Engineer: The target is a Knr4/Smi1-like domain-containing protein from Bacteroidota, possibly just one domain of it, and the binder is a nanobody.

Target: MGFINRNEPPAANEIALFLDTVSFSVPQDFLDFYTRTNGADVSSEEYYAVLWPLTEMVQLNAGYEVEVYVPGFFLFGSNGGDAAFAMERTTGRIFEMPFIDMWEGEGILIADSFDAFLELMMMENKETVKEILKSLGK

Starting binder: DVQLQASGGGSVQAGGSLRLSCVASQNIQNLYFMGWYRQVPGSQRERVALIEGQNPAYAGSVEGRFTISRDNAKNSIYLQMNNLKPEDSAVYYCRAFSTTYYWGQGTQVTVSS

Co-folded model of the target and the binder:
Amino acid sequence: MGFINRNEPPAANEIALFLDTVSFSVPQDFLDFYTRTNGADVSSEEYYAVLWPLTEMVQLNAGYEVEVYVPGFFLFGSNGGDAAFAMERTTGRIFEMPFIDMWEGEGILIADSFDAFLELMMMENKETVKEILKSLGK
Amino acid sequence: DVQLQASGGGSVQAGGSLRLSCVASQNIQNLYFMGWYRQVPGSQRERVALIEGQNPAYAGSVEGRFTISRDNAKNSIYLQMNNLKPEDSAVYYCRAFSTTYYWGQGTQVTVSS
Repeated sequence: MGFINRNEPPAANEIALFLDTVSFSVPQDFLDFYTRTNGADVSSEEYYAVLWPLTEMVQLNAGYEVEVYVPGFFLFGSNGGDAAFAMERTTGRIFEMPFIDMWEGEGILIADSFDAFLELMMMENKETVKEILKSLGK
Repeated sequence: DVQLQASGGGSVQAGGSLRLSCVASQNIQNLYFMGWYRQVPGSQRERVALIEGQNPAYAGSVEGRFTISRDNAKNSIYLQMNNLKPEDSAVYYCRAFSTTYYWGQGTQVTVSS
């Protein structure tokens, strides 16, 4: 469990291009991860996450029309099914959202930061996951 | 330039089925997203189903009843619509995206109660 695939680091110009392309201040913990790993697959008993490469991320946000439906958010991955993982642009908080019925009311807060999100995706204990999610909901 | 041609619409009784087809003028392996939207007169188009590669996603209102599929050899996507309801009545449009958006002409679906 944990990382089951890790991509090579991105080319140096890929990070610069990504930062020029996005319209918000990208959190440092996200950048620290992507500097070392241009996407990955992560799994545990409760979760499966696909973290997209930076160039795919930009194209997928355009294809899912994120700027139209939830302009305050940026998608960086999926659960391998009908839900995406989204970063709130102003806070860096991480939400799980449906790809199609995408709007703020369908978002479920799952982490306060990208690093906390990664810890959650690797969490093995079901009751600990419930406790973490319950504490965020308050 | 990609041209998309949708077909397979028609009239059906509630509970019935229809299968929509959308044929692209070129190889769809390079079209990152394809999908189906629908529009009732006076409303905005709404997303029904999208397929990214072979990964489908559905609106909650159609999940379990509709199935999107992709056949790269035939340059086509399909929408199998089962257990149709009157609220599914709309003009259905197929759409593709790679670096720009491509839309097909609509095909009418009418579901009678």

Where do they meet?

Analyst: Along a largely helical stretch of the target from Gln59 to Tyr69, and at loops around Asp82 and Phe99 to Asp101. Numbering is sequential along each chain, not an antibody scheme. Every structure and outcome here comes from computation, not experiment.

Engineer: Would E52D/F97K be a predicted gain or loss for binding?

Analyst: A large loss. Binder Glu52 in CDR2 lies against target Leu60, and Phe97 in CDR3 covers target Ala62 and Gly63. The variant has no reliable pose. Shortening one side chain and charging the other may both cost packing, but their effects can't be separated.

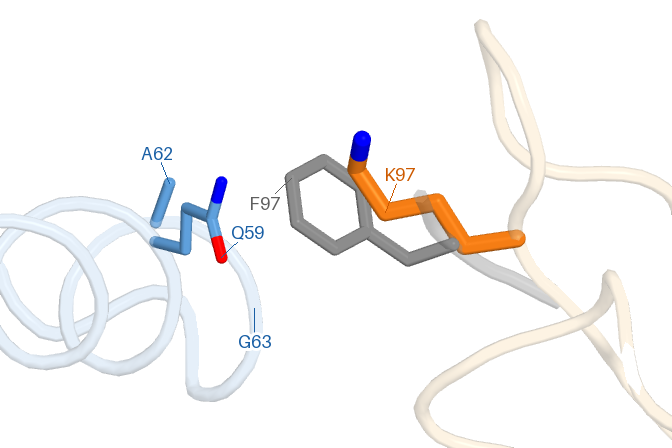
F97K near target Gln59, Ala62 and Gly63, with the old side chain gray, the new one orange and target residues blue. Each close-up shows one of several predicted models, with close polar atoms joined by dashes; the discussion ignores those that don't recur across predictions.

Engineer: Would swapping the baseline, our best design so far, for P56L/Y101H improve predicted binding?

Analyst: No, it's a lateral change. In CDR2, Pro56 grazes target Gly81 and Asp82, while leucine makes no lasting contact. In CDR3, Tyr101 hydrogen-bonds to target Ala62's backbone and rests on Glu65; histidine only brushes Ala62. Binder Arg47 also loses its salt bridge to Glu65. The contacts don't explain why this costs so little.

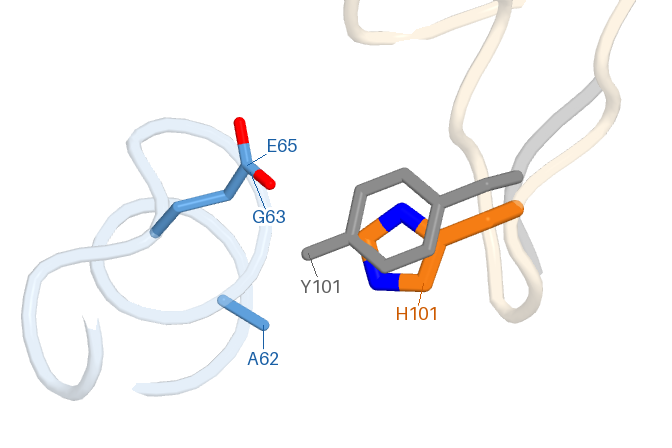
Y101H beside target Ala62, Gly63 and Glu65.

Engineer: Is A57I/Y101H a better predicted binder than the baseline?

Analyst: No, a far poorer one, with no convincing pose. Ala57 in CDR2 sits against target Phe99 and Ile100. Since His101 was tolerated in the previous pair, suspicion falls on isoleucine, whose branch next to the backbone may crowd this spot.

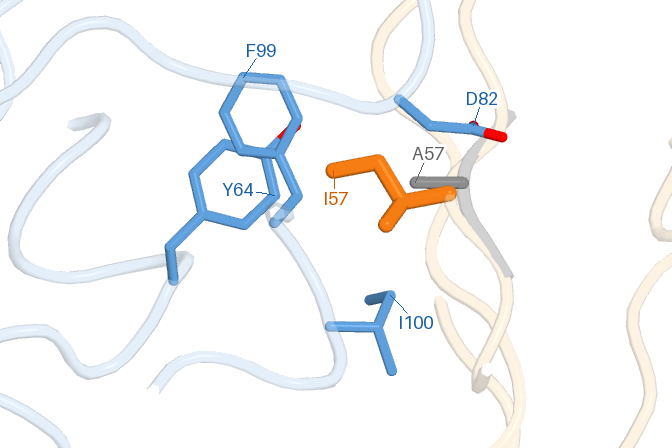
A57I overlaid on the baseline pose, with target Tyr64, Asp82, Phe99 and Ile100.

Engineer: Is A57L/Y58H tolerated without loss of predicted affinity?

Analyst: Yes, it even improves, making this the baseline. Leu57 keeps target Phe99 and reaches Tyr64 and Asp82. Binder position 58 stays marginal, with histidine just touching target Ile100, and binder Glu63 no longer sits near the like-charged Asp82. Leucine branches farther out than isoleucine, which may let it fit, though His58 could share the credit.

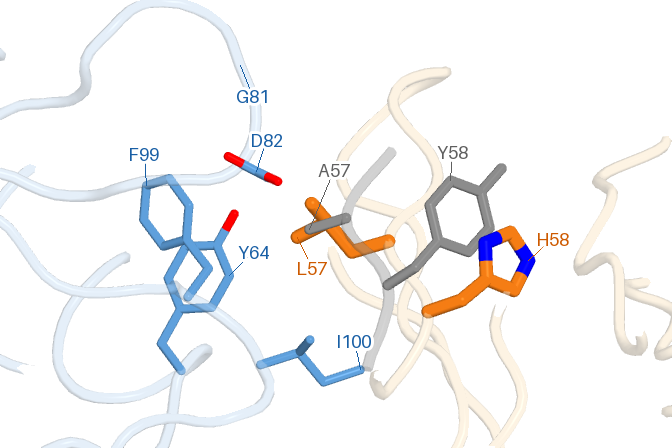
A57L/Y58H with target Tyr64, Gly81, Asp82, Phe99 and Ile100.

Engineer: Can E52K/T99S be regarded as beneficial in the predictions?

Analyst: No, it is severely detrimental, leaving no dependable pose. Binder Glu52 now hydrogen-bonds to target Tyr64 besides packing on Leu60, whereas Thr99 in CDR3 has no consistent contact. The charge reversal is the likelier cause, as lysine cannot accept that hydrogen bond.

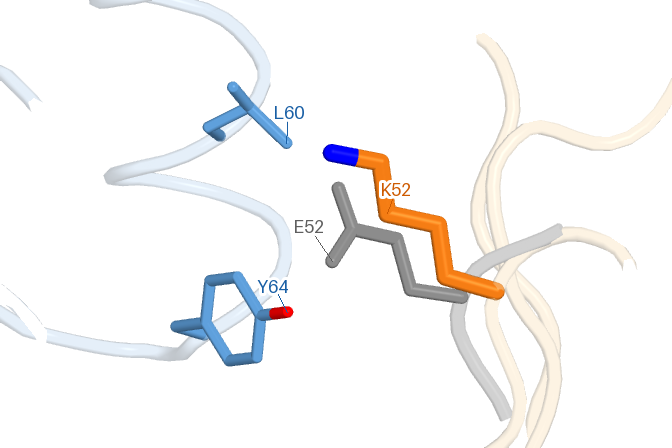
E52K overlaid on the baseline pose, with target Leu60 and Tyr64.

Engineer: Is the binder improved by Y32L/P56T?

Analyst: Computationally, it appears so, and both edits carry forward. Tyr32 in CDR1 only skims target Leu60 in the baseline, while Leu32 nestles against Gln59. Binder position 56 makes no stable contact either way. A smaller aliphatic side chain may sit better on the helix, though replacing proline could also relax CDR2.

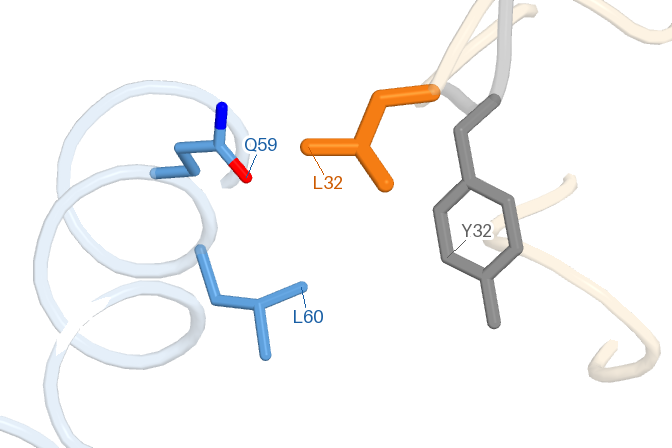
Y32L beside target Gln59 and Leu60.

Engineer: Would N55R/S98D be a modelled gain or loss?

Analyst: A gain, so it becomes the baseline. Asn55 in CDR2 has no regular partner, but arginine hydrogen-bonds to target Tyr64 and the backbone of Gly81. Position 98 in CDR3 stays out of steady contact. Arginine's reach and hydrogen-bond donors probably account for the gain, though it isn't tested alone.

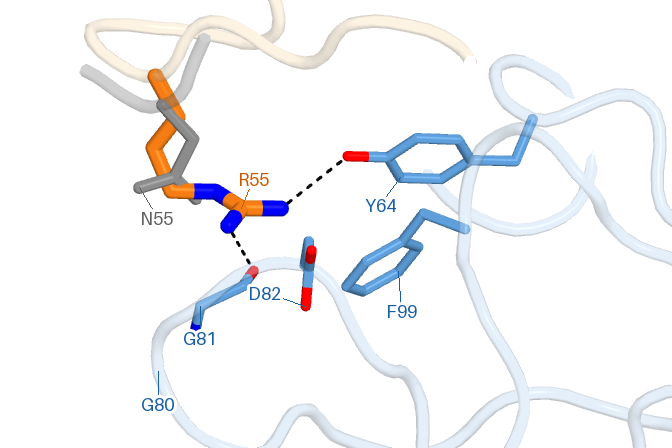
N55R with target Tyr64, Gly80, Gly81, Asp82 and Phe99.

Engineer: Would switching to L32I improve predicted binding?

Analyst: No, it's a sideways step, and leucine stays. Leu32 now touches both target Gln59 and Leu60; isoleucine keeps only Gln59. Binder Asp98 gains a backbone hydrogen bond to Gln59, perhaps compensating.

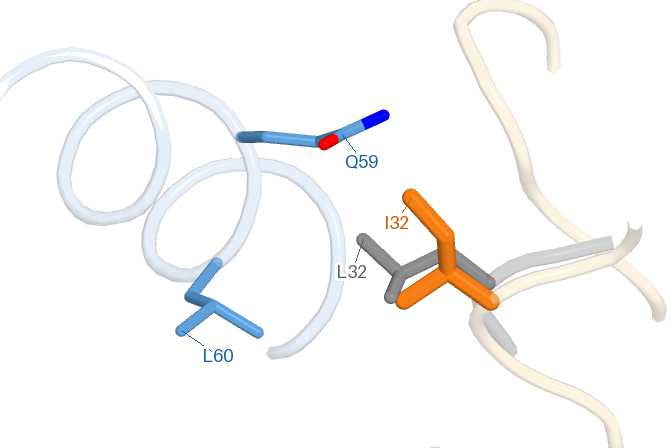
L32I beside target Gln59 and Leu60.

Engineer: Is L32F/Y101F expected to bind better than the baseline?

Analyst: No, they're on par, so the baseline stands. Phe32 keeps target Leu60 but gives up Gln59. Phe101 still lies on target Glu65, but without a hydroxyl it loses the bond to Ala62. That bond seems dispensable, at least in this pair.

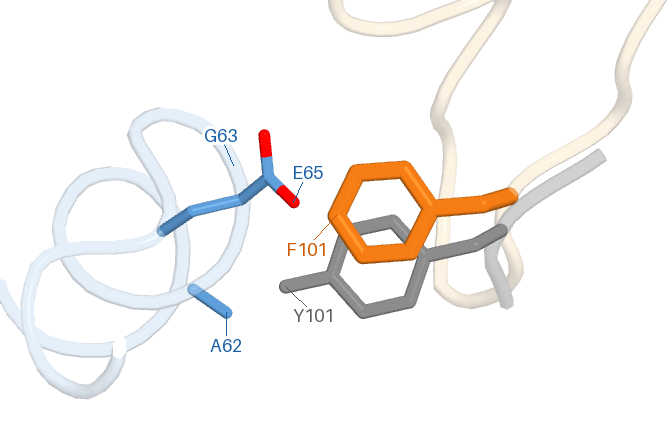
Y101F beside target Ala62, Gly63 and Glu65.

Engineer: Is Y101L tolerated without loss of predicted affinity?

Analyst: No, it drops, and tyrosine stays. Leucine loses the bond to target Ala62 and hardly reaches Glu65. Phenylalanine and histidine were both tolerated in pairs, which suggests a flat ring matters here, although histidine's sparse contacts leave the reason unclear.

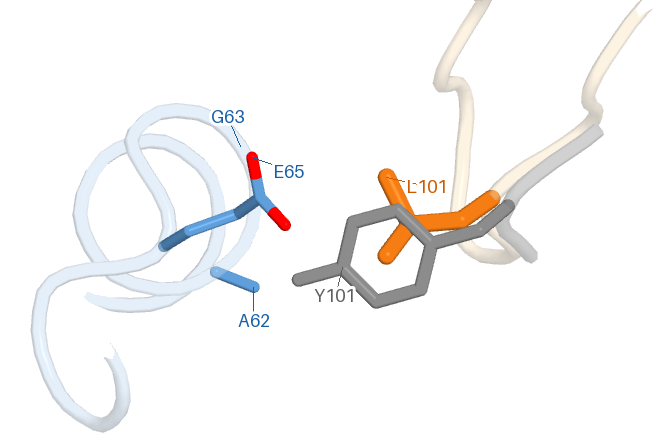
Y101L beside target Ala62, Gly63 and Glu65.

Engineer: Do the predictions count T100E as beneficial?

Analyst: No, it is inconsequential, and isn't kept. Neither threonine nor glutamate at this CDR3 position holds a target contact, so the added charge presumably faces solvent.

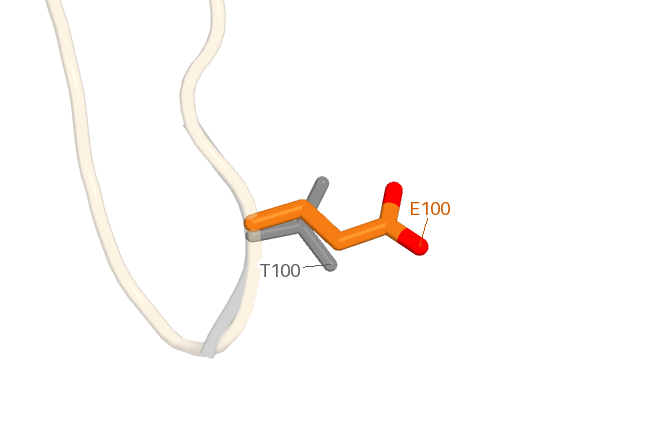
T100E, with no target residue near enough to draw.

Engineer: Is the binder improved by F33H/L50M?

Analyst: It appears not; predicted binding worsens sharply. Phe33 in CDR1 spans target Leu60, Gly63 and Tyr64. Histidine retains only Gly63, though it adds a hydrogen bond to that backbone. Met50 in CDR2 keeps leucine's contacts with target Tyr64 and Ile100, and binder Arg55 gains packing on Gly81. A polar ring on this greasy patch is the likelier problem, but methionine isn't cleared.

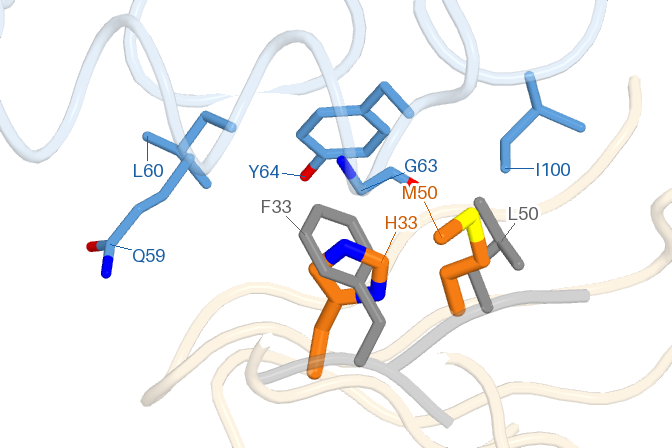
F33H/L50M with target Gln59, Leu60, Gly63, Tyr64 and Ile100.

Engineer: Would M34L be a predicted gain or loss?

Analyst: A gain, and it joins the baseline. Neither side chain at this CDR1 position contacts the target steadily, but binder Arg55 switches its hydrogen bond from target Tyr64 to Ser78. The effect looks indirect, perhaps through the nanobody's internal packing.

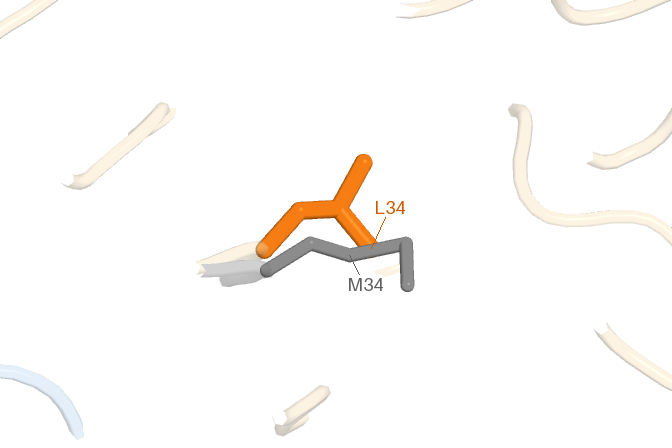
M34L, with no target residue near enough to draw.

Engineer: Would trading the baseline for E52Y/R95P improve modelled binding?

Analyst: No, it's a major setback, with no trustworthy pose. Binder Glu52 packs against target Leu60 and Tyr64 and hydrogen-bonds to the latter. Arg95 in CDR3 bonds to target Gly63's backbone and forms a salt bridge with Glu65. Proline can do neither, and tyrosine may be too bulky at 52. Either edit could be responsible.

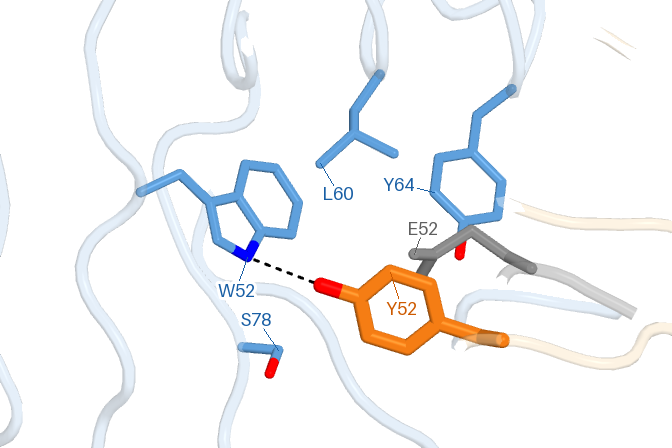
E52Y with target Trp52, Leu60, Tyr64 and Ser78.

Engineer: Is F33M/T56Y a better predicted binder than the baseline?

Analyst: Yes, and it is kept. Met33 gives up target Leu60 but holds Gly63 and Tyr64, while Tyr56, like threonine, only grazes target Asp82. Unlike histidine, methionine is nonpolar and preserves the Tyr64 contact, which may explain its tolerance. The contacts don't account for the gain itself or show which edit supplies it.

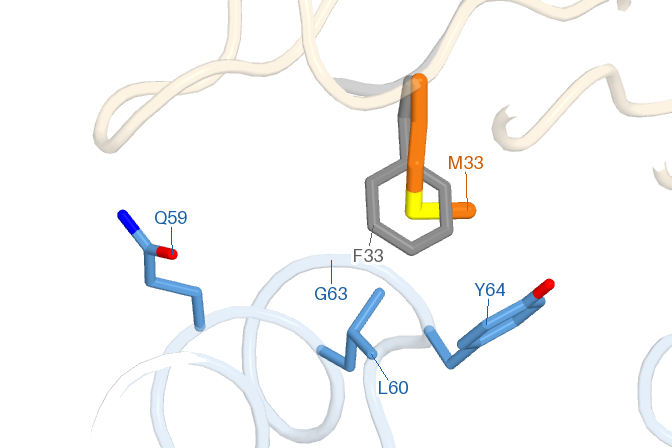
F33M with target Gln59, Leu60, Gly63 and Tyr64.

Engineer: Which design is best overall?

Analyst: That last variant, predicted to bind far better than the start, with a confidently modelled interface. Relative to the start, it carries Y32L/F33M/M34L/N55R/P56Y/A57L/Y58H/S98D.

Final binder: DVQLQASGGGSVQAGGSLRLSCVASQNIQNLLMLGWYRQVPGSQRERVALIEGQRYLHAGSVEGRFTISRDNAKNSIYLQMNNLKPEDSAVYYCRAFDTTYYWGQGTQVTVSS

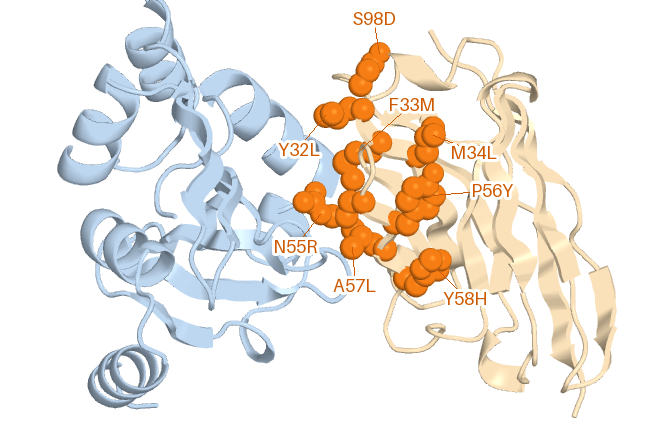
The final complex, with the target pale blue, the binder pale orange and side chains that differ from the start as orange spheres.

Engineer: So what does this target want from a binder?

Analyst: The predictions favor nonpolar cover for its helix and the Phe99/Ile100 loop. On the binder, that means leucine or a similar hydrophobe at 32, methionine or phenylalanine at 33, leucine at 50 and 57, and phenylalanine at 97. Position 101 prefers an aromatic ring, and Leu34 helps without touching the target.

Around that, the favored designs keep specific polar partners: binder Glu52 for target Tyr64, Arg55 for Ser78 and Gly81, and Arg95 and framework Tyr37 for Glu65. Framework Arg47 bonds to the target backbone at Tyr64, Phe99 and Ile100, and binder Gly60's backbone bonds to target Asp101. Binder positions 56 and 100 look permissive.

The predictions argue against leucine at 101. Less certainly, because the edits came in pairs, they argue against replacing Glu52, Arg95 or Phe97, and against isoleucine at 57 or histidine at 33.